Biochemist: The target is a UPAR/Ly6 domain-containing protein from Episquamata: MNKLLSVGLWILLAFSMVNSLKCYTCLFELKNGTCPSPKPPCIAQSRESCFRQKLFTESVLLYTTAGCAYDCRDVNGGRHIHHVNKCCTTEMCNSP

The starting nanobody, numbered sequentially, is: QVQLVESGGGLVQAGDSLRLSCAASGRTFSNYSMGWFRQALGKEREFVAVIFGDTGSTYYTDSVKGRFTISRDNAKNTVYLQMNSLKPEDTAVYYCARPEASVRMSSLSLVPKLYWGQGTQVTVSS

Predicted complex (target, then binder):
Amino acid sequence: MNKLLSVGLWILLAFSMVNSLKCYTCLFELKNGTCPSPKPPCIAQSRESCFRQKLFTESVLLYTTAGCAYDCRDVNGGRHIHHVNKCCTTEMCNSP
Amino acid sequence: QVQLVESGGGLVQAGDSLRLSCAASGRTFSNYSMGWFRQALGKEREFVAVIFGDTGSTYYTDSVKGRFTISRDNAKNTVYLQMNSLKPEDTAVYYCARPEASVRMSSLSLVPKLYWGQGTQVTVSS
């Protein structure tokens, strides 16, 4: 009985994440967390996750972008201009 | 692809004004956000101002609010930074930038492109 309910709940949660996951959006978030041009959350489509991508120069944060990303993957790359991306799959998980 | 060329820097005295220009070539300019950053000798590159492509709204770092104005001329593919009441602390190399950012990205877009100009030196003597 409890195993069937747990499996059913897991399937519903997975289905919900595919169809209704909301992600925080900001095109250009400043170091202090301010988003000067706020937009409504994006709804993740099939194969999308929430993303939060930070862009650095010389190890100093320039700005952050957040939203929905197809085939999102965590990234830590670059050298002079480097970037860090983090993906997540719960509601508004990419907020500051 | 996109080339950004800054101009208008120079040596001025405290209290003077300068107008920096950033000419863009390549793809269309009208839907992209454009920004200015600066880097003083021995310091980290910092945000100065941005003009958003979708709304045309502007935002400034606190130390320049009320003194600097960012604007754009889409017909000329040019962004301007009007710098008034300059202080010695404004001395830096000023870089024009086009952040290629979106709130909905594909996997190709997960490697961000930040197009920079070569920079223009602004020196403010006391």

Structural biologist: All structures and all gains or losses in binding here are computed predictions, unconfirmed by measurement.

Biochemist: What does R104I do in CDR3?

Structural biologist: Arg104 forms a salt bridge with target Glu48, hydrogen-bonds to the target's Ile43 backbone and touches its Gln45. Predicted affinity decreases, and no reliable binding mode emerges. Isoleucine can supply neither polar interaction, which probably explains the loss.

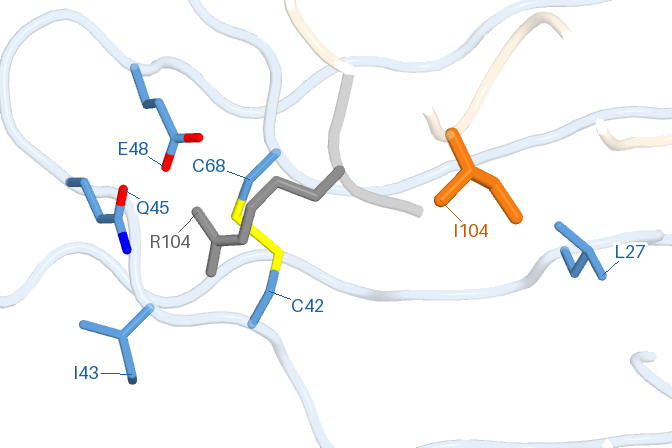
R104I overlaid on the parent pose near Ile43, Gln45 and Glu48, with the old side chain gray, the new one orange and target residues blue. These views use one predicted model apiece and draw its polar contacts as dashes; some don't hold up in repeat predictions, and the text doesn't count them.

Biochemist: And L114I, further along that loop?

Structural biologist: Leu114 rests against target Leu55. The edit is expected to enhance affinity and enters the parent sequence. Ile114 touches the same residue, so the contacts leave the gain unexplained.

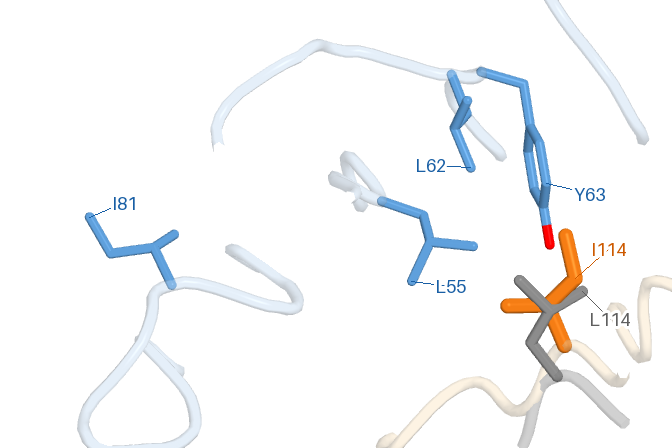
L114I beside target Leu55, Leu62, Tyr63 and Ile81.

Biochemist: What about P99I, A101P and M105A together?

Structural biologist: In CDR3, Pro99 touches target Phe28 and Tyr63, Ala101 target Phe28 and Thr65, and Met105 target Phe51. This design is expected to reduce affinity. Ile99 keeps both partners, Pro101 trades Phe28 for target Leu27, and Ala105 loses Phe51 while retaining backbone hydrogen bonds to target Cys68 and Tyr70. Lost packing may matter, but the edits cannot be separated here.

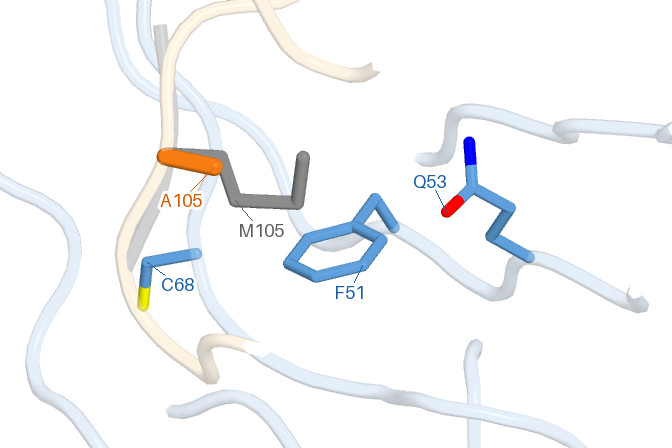
M105A near target Phe51, Gln53 and Cys68.

Biochemist: How do S102H, R104N and L110F fare?

Structural biologist: Ser102 only grazes the target, Arg104 pairs with target Glu48, and Leu110's backbone hydrogen-bonds to target Gln53. Predicted affinity decreases. The nanobody shifts, and none of the new residues holds a stable contact. Losing the salt bridge plausibly contributes, since asparagine is short and neutral.

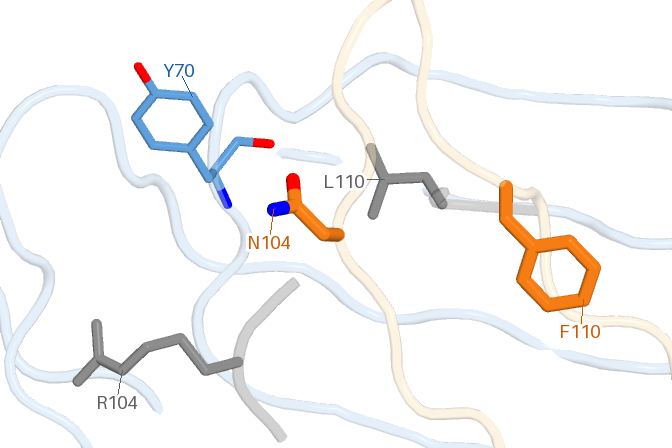
L110F and R104N with target Tyr70, the old binder overlaid on the new pose.

Biochemist: What happens with P99L?

Structural biologist: Pro99 lies against target Phe28 and Tyr63. Predicted affinity is essentially unchanged, so the parent sequence stays. Leu99 keeps only Phe28, and binder Ala101 loses target Thr65. The extra bulk apparently brings no net benefit.

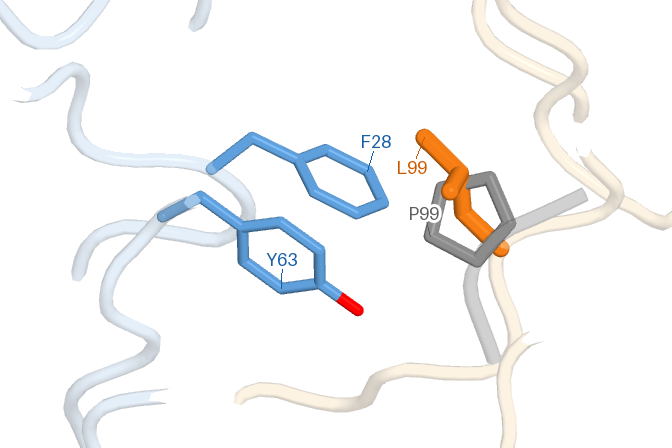
P99L beside target Phe28 and Tyr63.

Biochemist: Suppose we combine S33R, V103F and R104E?

Structural biologist: Ser33 in CDR1 touches target Phe28. Val103 nestles against target Thr25, Cys26 and Leu27, beside Arg104 and its salt bridge. Predicted affinity decreases sharply, with no dependable placement of the nanobody. Glu104 could repel target Glu48, and the other two edits might crowd the interface.

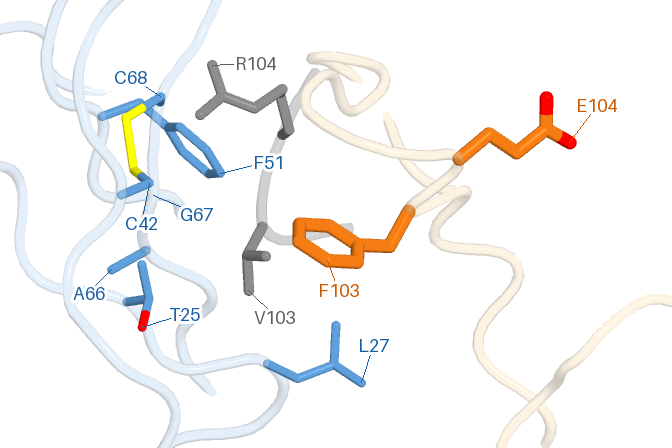
V103F and R104E overlaid on the parent pose near target Thr25, Leu27, Phe51 and Cys68.

Biochemist: And three leucines, S33L, R104L and M105L?

Structural biologist: The old residues contact target Phe28, Glu48 and Phe51, respectively. The combination is expected to reduce affinity greatly, and the binding mode is again uncertain. Leucine cannot replace arginine's charge, though the other edits may share responsibility.

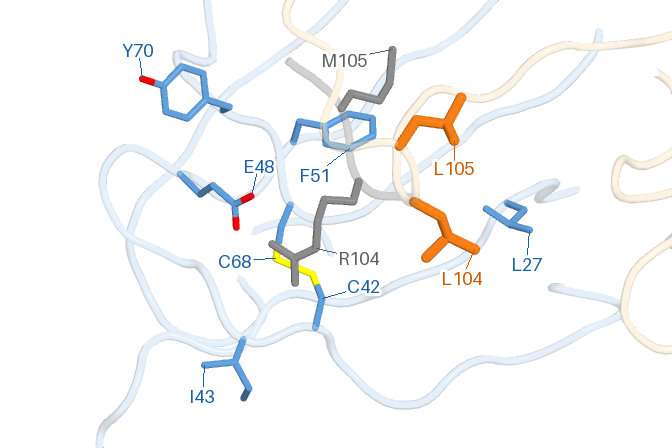
R104L and M105L near target Ile43, Glu48, Phe51 and Tyr70.

Biochemist: What of S106T, P112Y and I114M in CDR3?

Structural biologist: Ser106 brushes target Tyr70, Pro112 sits against target Gln53, Leu55 and His83, and Ile114 also meets Leu55. Predicted affinity decreases. Thr106 changes little and Met114 adds target Tyr63, but Tyr112 has no lasting contact. Compact proline may suit that surface better, although no design tests this alone.

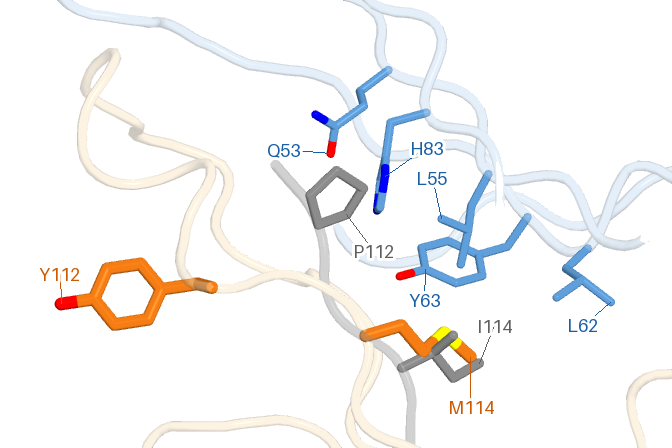
I114M and P112Y near target Gln53, Leu55, Tyr63 and His83.

Biochemist: What does adding a hydroxyl with F52Y do?

Structural biologist: Phe52 in CDR2 touches target Leu27, Phe28, Pro36 and Ser37. The edit is expected to reduce affinity. Tyr52 keeps only the last two, suggesting that the longer, more polar side chain fits the hydrophobic patch less well.

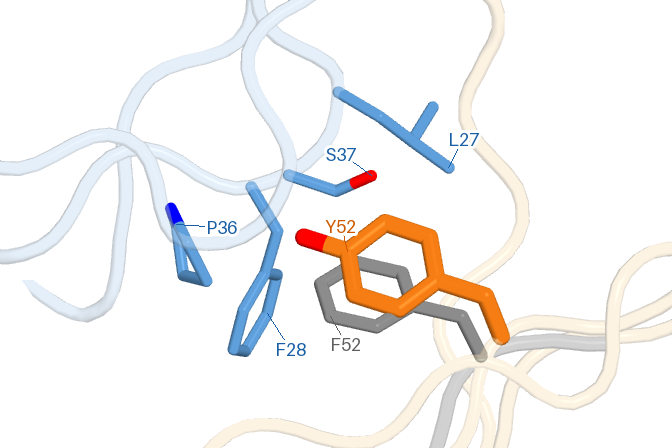
F52Y beside target Leu27, Phe28, Pro36 and Ser37.

Biochemist: How about F52W with S102A and L110W?

Structural biologist: Phe52 has those four partners, Ser102 has only glancing contacts, and Leu110's backbone bonds to target Gln53. Predicted affinity decreases. Ala102 stays marginal, while Trp110 keeps the bond and adds target Phe51, Ala69, Cys72 and Asn85. Trp52 retains only target Phe28, which may outweigh that added packing.

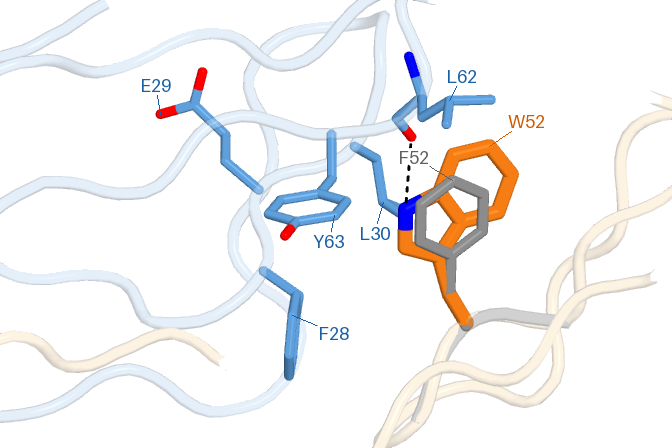
F52W near target Phe28, Leu30 and Tyr63, the old binder overlaid on the new pose.

Biochemist: And P99I by itself?

Structural biologist: Pro99 contacts target Phe28 and Tyr63. Predicted affinity increases, and the edit joins the parent sequence. Ile99 keeps both partners, whereas leucine keeps one, so branching near the backbone may fit better. Binder Phe47 gains Phe28, while binder Ser33 and Ala101 lose it. The earlier loss with P99I therefore seems to involve A101P, M105A or both.

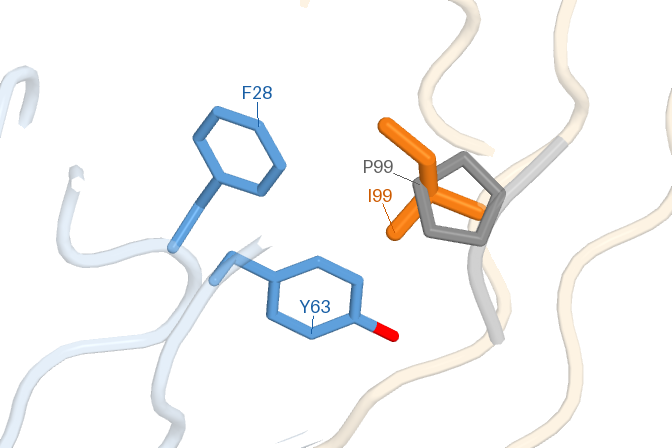
P99I beside target Phe28 and Tyr63.

Biochemist: What follows from S33A, Y59Q and V103I?

Structural biologist: Ser33 now just skims target Leu27, Tyr59 in CDR2 lies against target Leu30 and Pro36, and Val103 covers target Thr25, Cys26 and Leu27. This design is expected to enhance affinity and becomes the parent sequence. Ala33 meets target Phe28, Gln59 hydrogen-bonds to the backbone of target Lys31 and Leu62, and Ile103 preserves valine's contacts. The nanobody also shifts, bringing its framework onto target Thr57, His80 and Ile81 while losing a salt bridge to Lys31. The new bonds and packing may both help, but no edit can take sole credit.

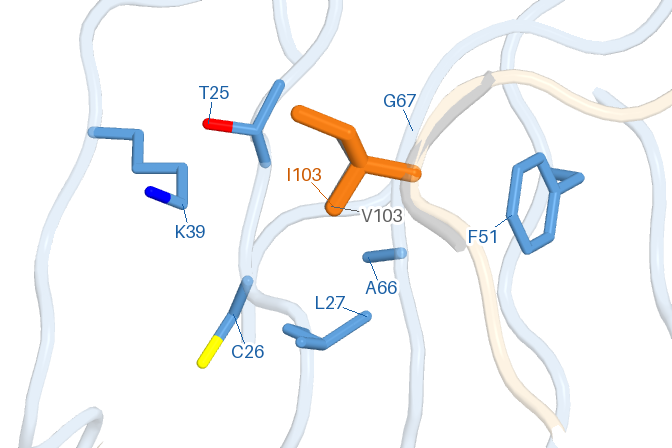
V103I near target Thr25, Cys26, Leu27 and Phe51.

Biochemist: What does T55G do in CDR2?

Structural biologist: Thr55 leans on target Pro36 and Ser37. Predicted affinity decreases. Gly55 makes no persistent contact, although binder Asp54 and Ser57 pick up those partners. Threonine's side chain probably supplies useful packing, and glycine may also loosen the loop.

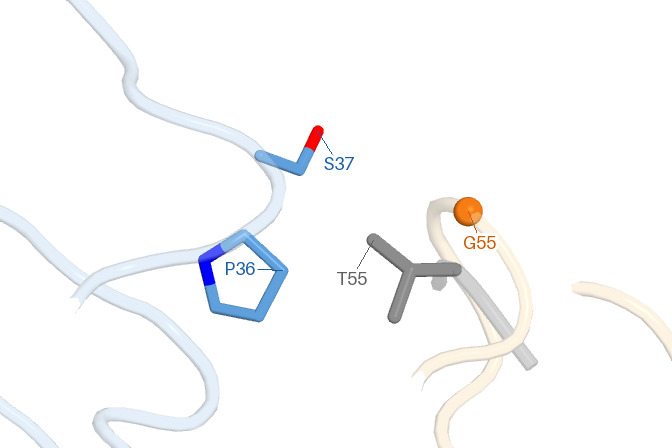
T55G beside target Pro36 and Ser37.

Biochemist: Consider F52W, S57R and I103Y.

Structural biologist: Phe52 now contacts target Phe28, Leu30 and Tyr63, Ser57 grazes target Leu30 and Pro36, and Ile103 covers target Thr25 through Leu27. Predicted affinity decreases steeply. Trp52 exchanges Leu30 for target Leu62, Arg57 meets Leu30, and Tyr103 gives up Cys26 and Leu27, reaching target Lys39 instead. The larger rings may be too bulky, though their effects are not isolated.

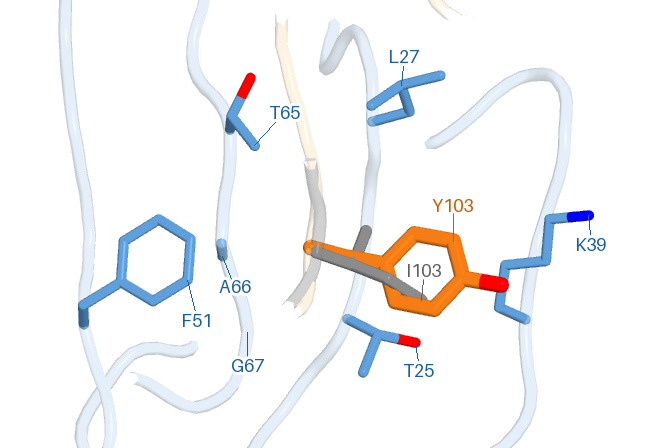
I103Y near target Thr25, Leu27, Lys39 and Phe51.

Biochemist: And the charged set T55D, I103E and S107R?

Structural biologist: Thr55 touches target Pro36 and Ser37, and Ile103 occupies the same patch. Ser107 in CDR3 touches target Asp71 and pairs backbones with target Tyr70. These edits are expected to reduce affinity substantially. Asp55 hydrogen-bonds to Ser37, Arg107 adds target Arg73, and Glu103 loses target Cys26 and Leu27 while meeting target Lys39. A charge on that largely nonpolar patch could be costly, as could two adjacent arginines.

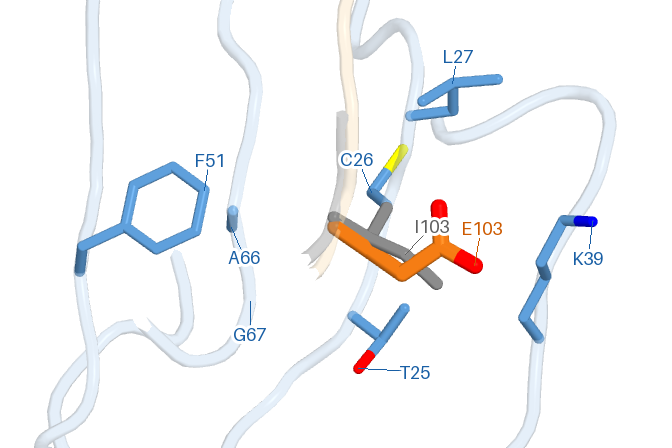
I103E near target Thr25, Cys26, Leu27 and Lys39.

Biochemist: What about F29S, M105Q and V111G?

Structural biologist: Phe29 in CDR1 has no regular target contact. Met105 touches target Phe51 and pairs backbones with target Cys68 and Tyr70, while Val111 rests on target His83. Predicted affinity increases, and all three edits are kept. Gln105 preserves methionine's contacts and adds a hydrogen bond to target Gln53, which binder Leu110 releases. Ser29 stays uninvolved, Gly111 makes only faint contact, and binder Asn31 gains target Leu27. Glutamine's combination of length and polarity may help, but its share is unknown.

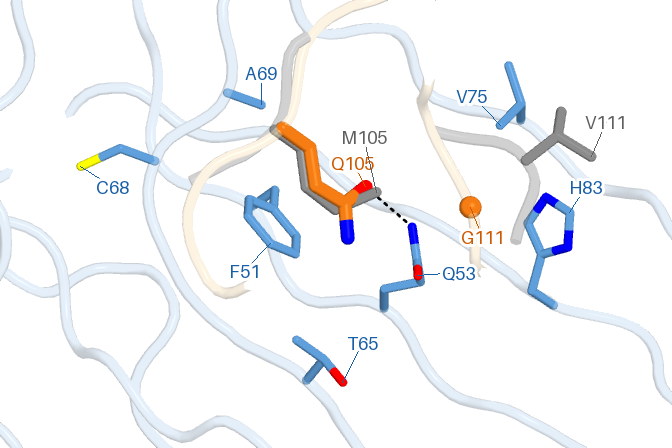
M105Q and V111G near target Phe51, Gln53, Cys68 and His83.

Biochemist: Which design is best overall?

Structural biologist: That last one, carrying F29S, S33A, Y59Q, P99I, V103I, M105Q, V111G and L114I. Its modelled interface is confident, and its predicted affinity is far above the starting nanobody's.

Its sequence is: QVQLVESGGGLVQAGDSLRLSCAASGRTSSNYAMGWFRQALGKEREFVAVIFGDTGSTQYTDSVKGRFTISRDNAKNTVYLQMNSLKPEDTAVYYCARIEASIRQSSLSLGPKIYWGQGTQVTVSS

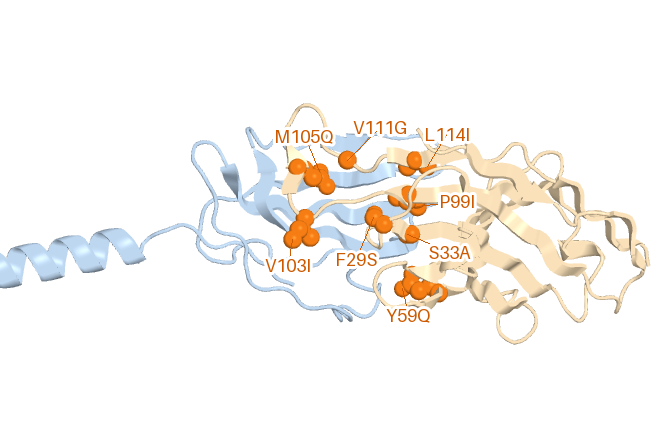
The final complex, with the target pale blue, the binder pale orange and side chains that differ from the start as orange spheres.

Biochemist: So what does this target want from a binder?

Structural biologist: The predictions favor a CDR3 whose backbone at 103, 105 and 107 pairs with target Cys68 and Tyr70, with Arg104 reaching target Glu48. They favor branched hydrophobic side chains at binder 99, 103 and 114: isoleucines that end up against target Leu55 and Tyr63, Thr25 through Leu27, and Ile81, respectively. Binder Phe52 suits target Phe28, Thr55 suits target Pro36 and Ser37, and Pro112 suits target Leu55 and His83. Small Ala33 and hydrogen-bonding Gln59 and Gln105 also appear favorable, though only in combinations.

The predictions argue against replacing binder Arg104, enlarging Phe52 or stripping the side chain from Thr55. On evidence from combined edits alone, they also disfavor aromatic or acidic residues at binder 103 and bulky ones at 33 or 112.